# Designing a minibinder against an allophanate hydrolase C-terminal domain-containing protein

The target is an allophanate hydrolase C-terminal domain-containing protein from Streptomycetaceae.

Target sequence: MPRIFFNGQAMVGGPFHAKVADALIGPARTAPGYRFFSIDHSGGTDVCPGLLPDPTVDTAIEGELYDISLERLRDDVLPGEPRELELGVITLEDGSACFSMLLARGEAERGVHREITHHGGWRAYLATLGRTA

Starting binder: MEGFTLREMLEELEKLAEETLKEVKKRRKKKGKKKSKMERKFESALKDFKESRKNGIPNIEVLSKLRSLMIAMLSPQ

Every structure and every effect on binding described here comes from computation, not experiment.

(1) The starting binder is the first reference, the best design so far against which a candidate is compared. The first candidate combines K15R in helix 1 with L74Y in helix 3. Binder K15 rests on target L70, and binder L74 lies against target R74, L78 and P79. Predicted binding is weaker, and both replacements are dropped. The arginine only grazes target L70, while the tyrosine hydrogen-bonds to target D75 and keeps just P79 of the old partners. The binder shifts, making new contacts but losing salt bridges to target E86 and R105. The ring may be too bulky here, though either replacement could be responsible.

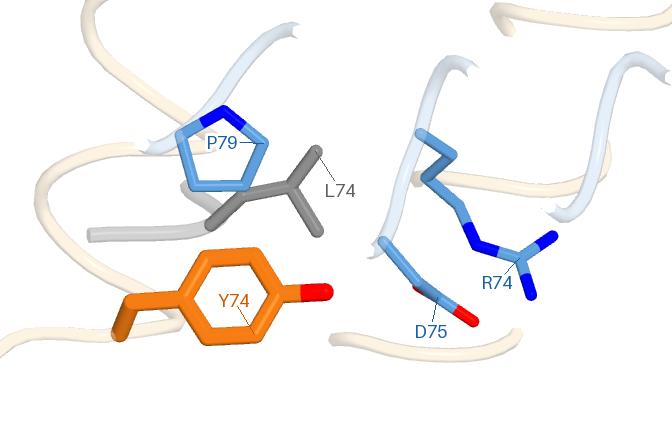
L74Y near target R74, D75 and P79, with the old binder overlaid on the new pose, the old side chain gray, the new one orange and target residues blue. The close-ups each come from a single predicted structure, whose polar contacts are dashed; the text follows the consensus of the predictions, so the two can differ.

(2) E61D shortens a helix 3 glutamate that forms a salt bridge with target R105. Predicted binding is essentially unchanged, so the reference stands. Aspartate makes the same bridge, which suggests that the long, flexible arginine can meet either acid.

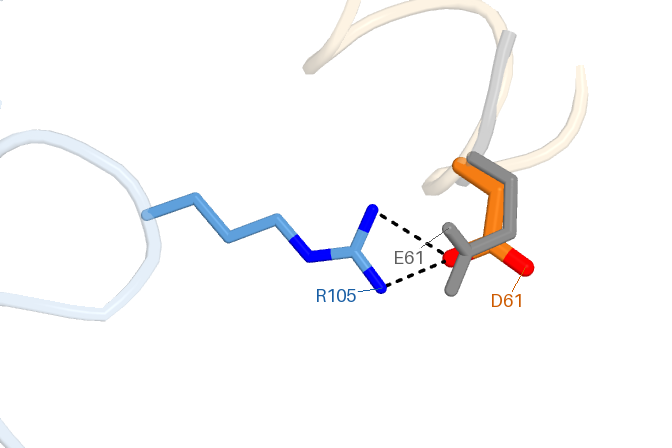
E61D beside target R105.

(3) E23L replaces a helix 1 glutamate that only brushes target R74. Predicted binding is stronger, and this candidate becomes the reference. The leucine settles against that arginine, while binder I71 trades a contact with target L78 for one with E86. Arginine has a hydrocarbon stem beneath its charged tip, and leucine probably covers it better than glutamate does.

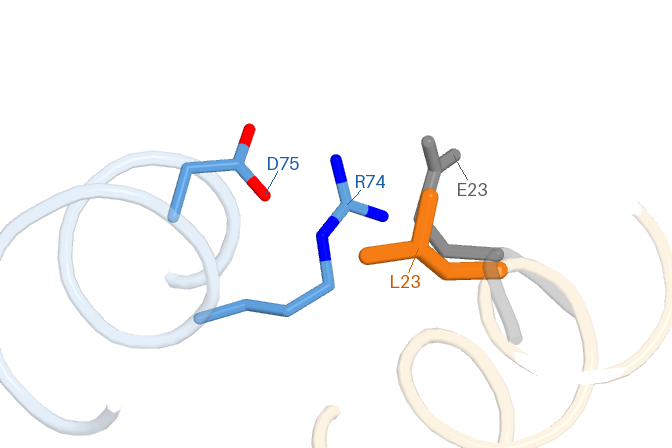
E23L with target R74 and D75.

(4) One helical turn away, E19L replaces a glutamate that is salt-bridged to target R74. The result is stronger predicted binding, and E19L joins E23L in the reference. The new leucine lies against target L70 and E71, and its backbone hydrogen-bonds to target R74. An exposed salt bridge competes with water and often contributes little, so the added packing plausibly outweighs the lost charge pair.

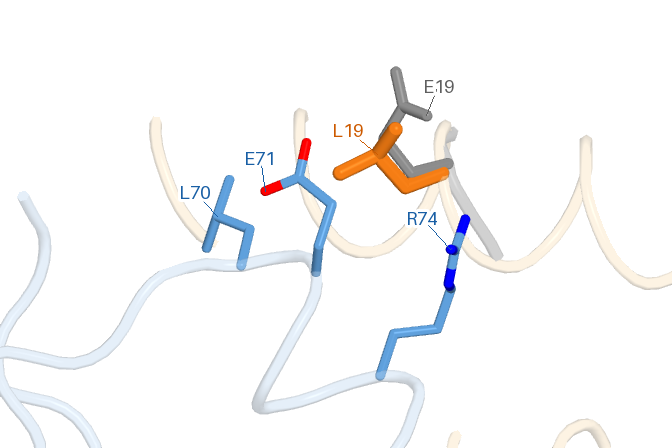
E19L among target L70, E71 and R74.

(5) S64A removes the hydroxyl from a helix 3 serine in marginal contact with target E86 and R105. Predicted binding stays about level, and the serine is retained. Alanine rests against target R105, but a single methyl group probably buries too little surface to matter.

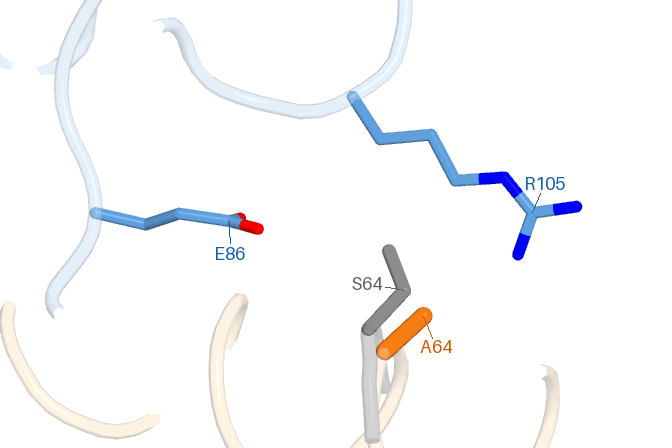
S64A with target E86 and R105.

(6) K15I puts a branched hydrophobic side chain in place of the binder lysine that leans on target L70. There is no appreciable change in predicted binding, and the reference keeps K15. Isoleucine touches the same leucine, as binder E12 now does too. The lysine's carbon chain apparently serves this contact equally well.

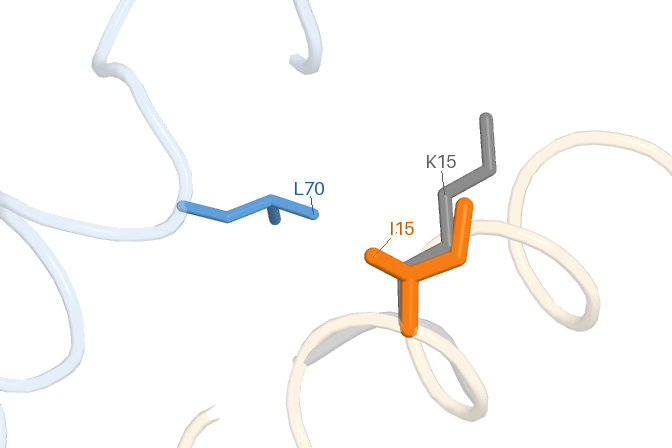
K15I next to target L70.

(7) E12D shortens the helix 1 glutamate lying across target P2 and F99. Predicted binding weakens, so E12 stays. Aspartate still meets target F99 but loses P2, while binder R67 gains a hydrogen bond to the backbone of target L87. Since the charge is the same, lost reach is a likely cause, and aspartate's poorer fit in helices may add to it.

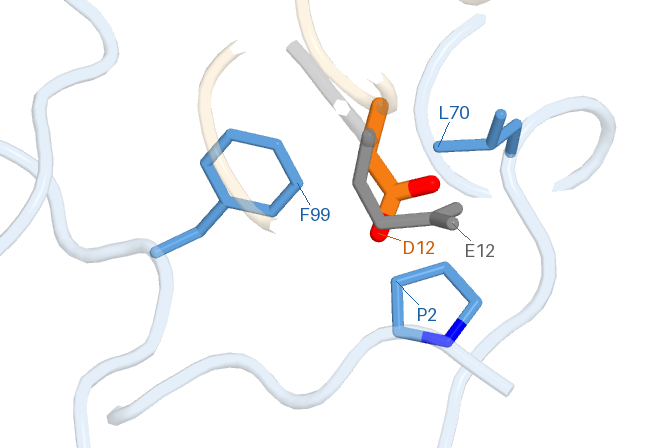
E12D with target P2, L70 and F99.

(8) This candidate pairs S64A with S75D, in the loop after helix 3. Binder S64 is only just in touch with target E86 and R105, as is binder S75 with target P79. Predicted binding is much the same, and neither replacement is kept. Alanine again meets target R105, whereas the aspartate finds no lasting partner and presumably faces water.

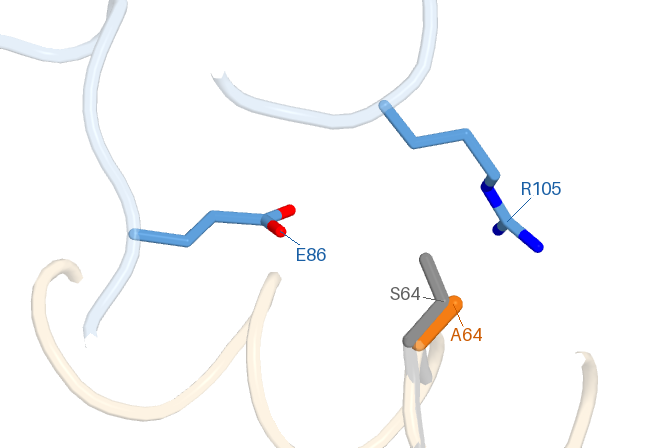
S64A near target E86 and R105.

(9) L74I and S75K alter neighboring binder positions. The leucine sits on target R74, L78 and P79, and the serine skims P79. Predicted binding is stronger with this pair, and both enter the reference. Isoleucine preserves the leucine's contacts, while lysine lies along target P79 and hydrogen-bonds to the backbone of target E81. Elsewhere, the backbone of binder E2 gains a hydrogen bond to target R3. The lysine's reach offers a plausible explanation, but its contribution cannot be separated from the isoleucine's.

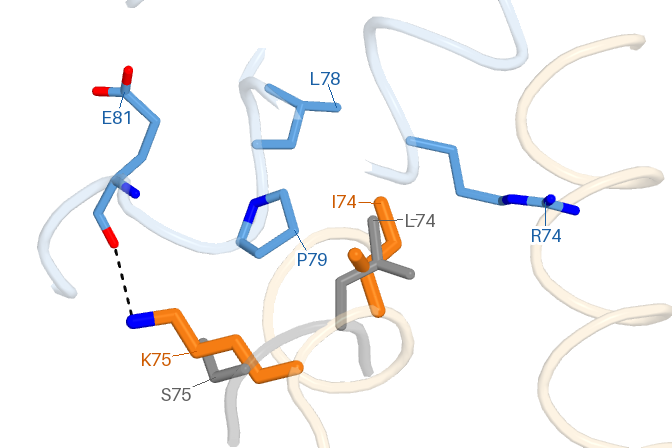
L74I and S75K with target R74, L78, P79 and E81.

(10) T20V and I71M come together. Binder T20, in helix 1, lightly touches target R74, and binder I71, in helix 3, rests on target L78 and E81 in the current reference. Predicted binding hardly moves, so the reference is unchanged. Valine makes fuller contact with target R74, and methionine turns to target E86. Binder M70 picks up target L87, but binder I74 loses target P79. These gains and losses may cancel.

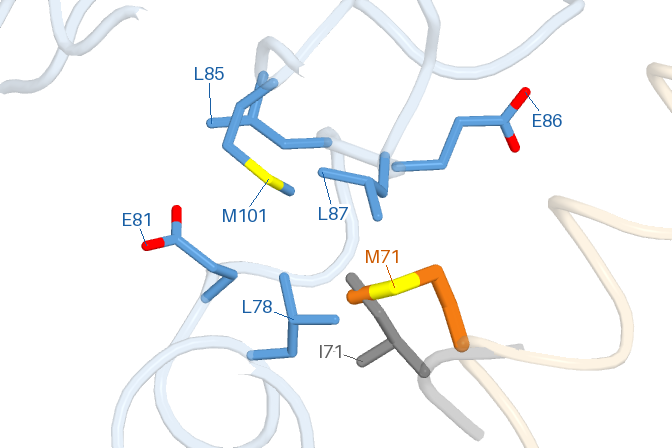
I71M amid target L78, E81, L85, E86, L87 and M101.

(11) E61Q neutralizes the binder acid paired with target R105, and I71T puts a smaller, more polar residue where isoleucine meets target L78 and E81. The candidate has weaker predicted binding and is set aside. Glutamine holds no consistent contact, and threonine merely grazes target L85, E86 and L87. The cost could come from the missing salt bridge, the reduced packing or both.

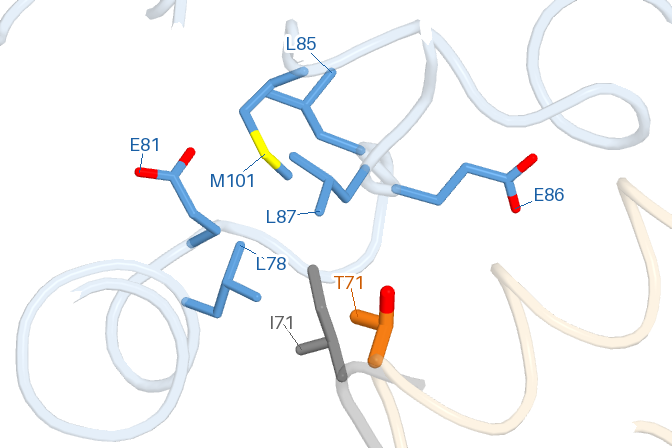
I71T amid target L78, E81, L85, E86, L87 and M101.

(12) T20V returns alongside E2R, a charge reversal in the binder's N-terminal loop. Binder T20 brushes target R74, and binder E2 hydrogen-bonds through its backbone to target R3. Predicted binding is comparable to that of the reference, which stays. Valine again rests on target R74, while the new arginine scarcely contacts target R3. Either both effects are small or they offset each other.

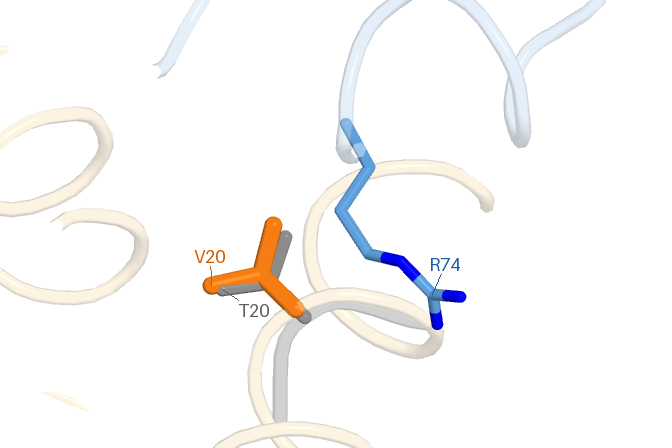
T20V beside target R74.

(13) S68I enlarges a helix 3 serine at the fringe of target E86. Predicted binding is weaker, and the serine remains. Isoleucine makes no better contact with that glutamate. Binder R67 gains a hydrogen bond to the backbone of target L87, but binder I71 loses its contact with target E81. The added bulk may disturb its neighbors without supplying useful packing.

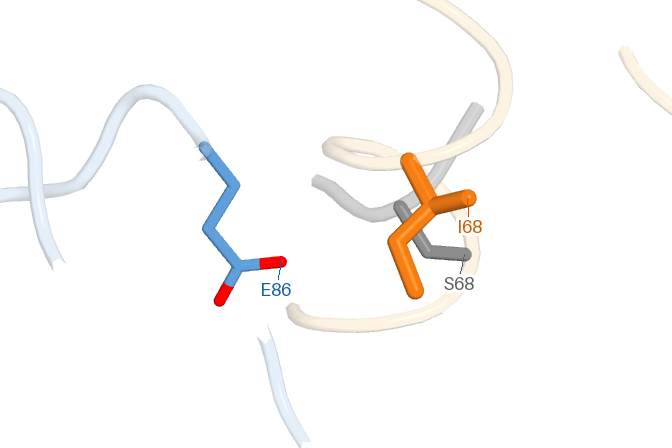
S68I near target E86.

(14) S64A is tried on the current reference, in which the serine hydrogen-bonds to target R105. Predicted binding holds about steady, and the replacement is not adopted. Alanine substitutes a packing contact for that bond. Binder E2 loses its hydrogen bond to target R3, and binder R67 its packing against target E86. The serine's hydroxyl appears dispensable.

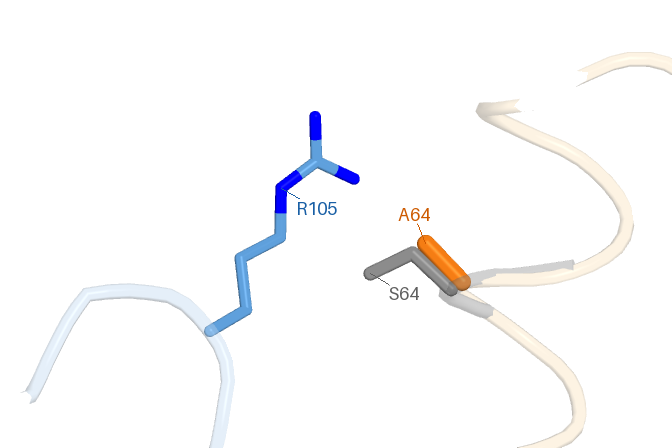
S64A beside target R105.

(15) E61D is also revisited, again shortening the binder's salt-bridge partner for target R105. Little changes in predicted binding, so E61 stays. The bridge survives, although the hydrogen bond from binder E2 to target R3 disappears. As before, either length of acid seems adequate.

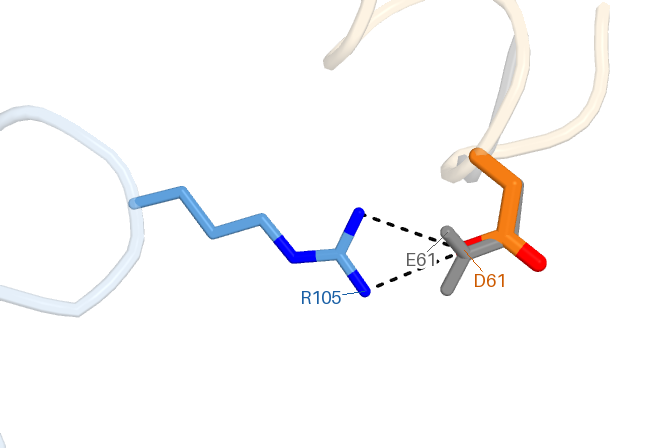
E61D with target R105.

(16) E2R alone replaces the binder glutamate whose backbone bonds to target R3. Predicted binding is effectively the same, and the reference stands. Arginine keeps the bond, probably because a backbone interaction depends little on the side chain. This also suggests that T20V contributes little in candidate 12.

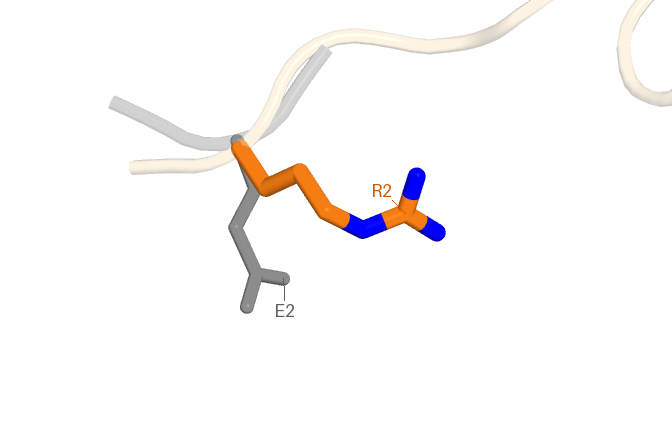
E2R on the binder, with no target residue near enough to be drawn.

The best design overall is candidate 9, which carries E19L, E23L, L74I and S75K. Its predicted binding is far stronger than that of the starting binder, and its interface is modelled with confidence.

Final binder: MEGFTLREMLEELEKLAELTLKLVKKRRKKKGKKKSKMERKFESALKDFKESRKNGIPNIEVLSKLRSLMIAMIKPQ

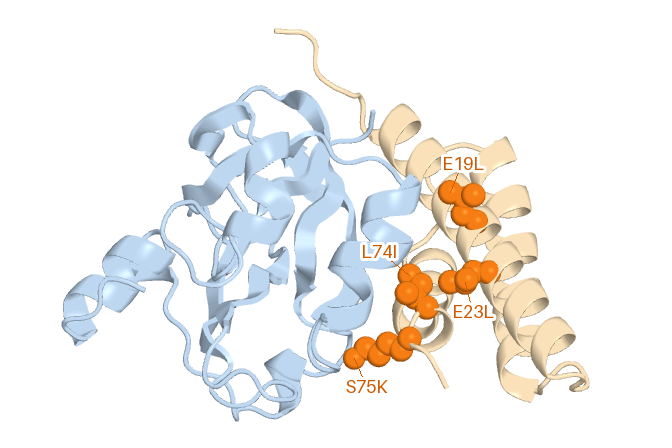
The final complex, with the target pale blue, the binder pale orange and side chains that differ from the start shown as orange spheres.

Against this target, the predictions favor a largely hydrophobic face on helix 1, with leucines at binder positions 19 and 23 joining L16 to cover target L70, E71 and R74. Position 12 does better with glutamate, which reaches target P2, than with aspartate. Binder F4, L6, M9 and L13 cover the region around target P2, V89, A97 and F99, although no replacement tests them.

In and just beyond helix 3, the favored design has isoleucine at 74 together with lysine at 75, against target L78, P79 and E81. It keeps a sizeable nonpolar residue at 71, either acid at 61 for target R105, and the untested R67 paired with target E86. The predictions argue against isoleucine at 68, tyrosine at 74 combined with arginine at 15, and glutamine at 61 combined with threonine at 71. They are largely indifferent to E2R, K15I, T20V and S64A, so an added contact does not by itself mean stronger predicted binding.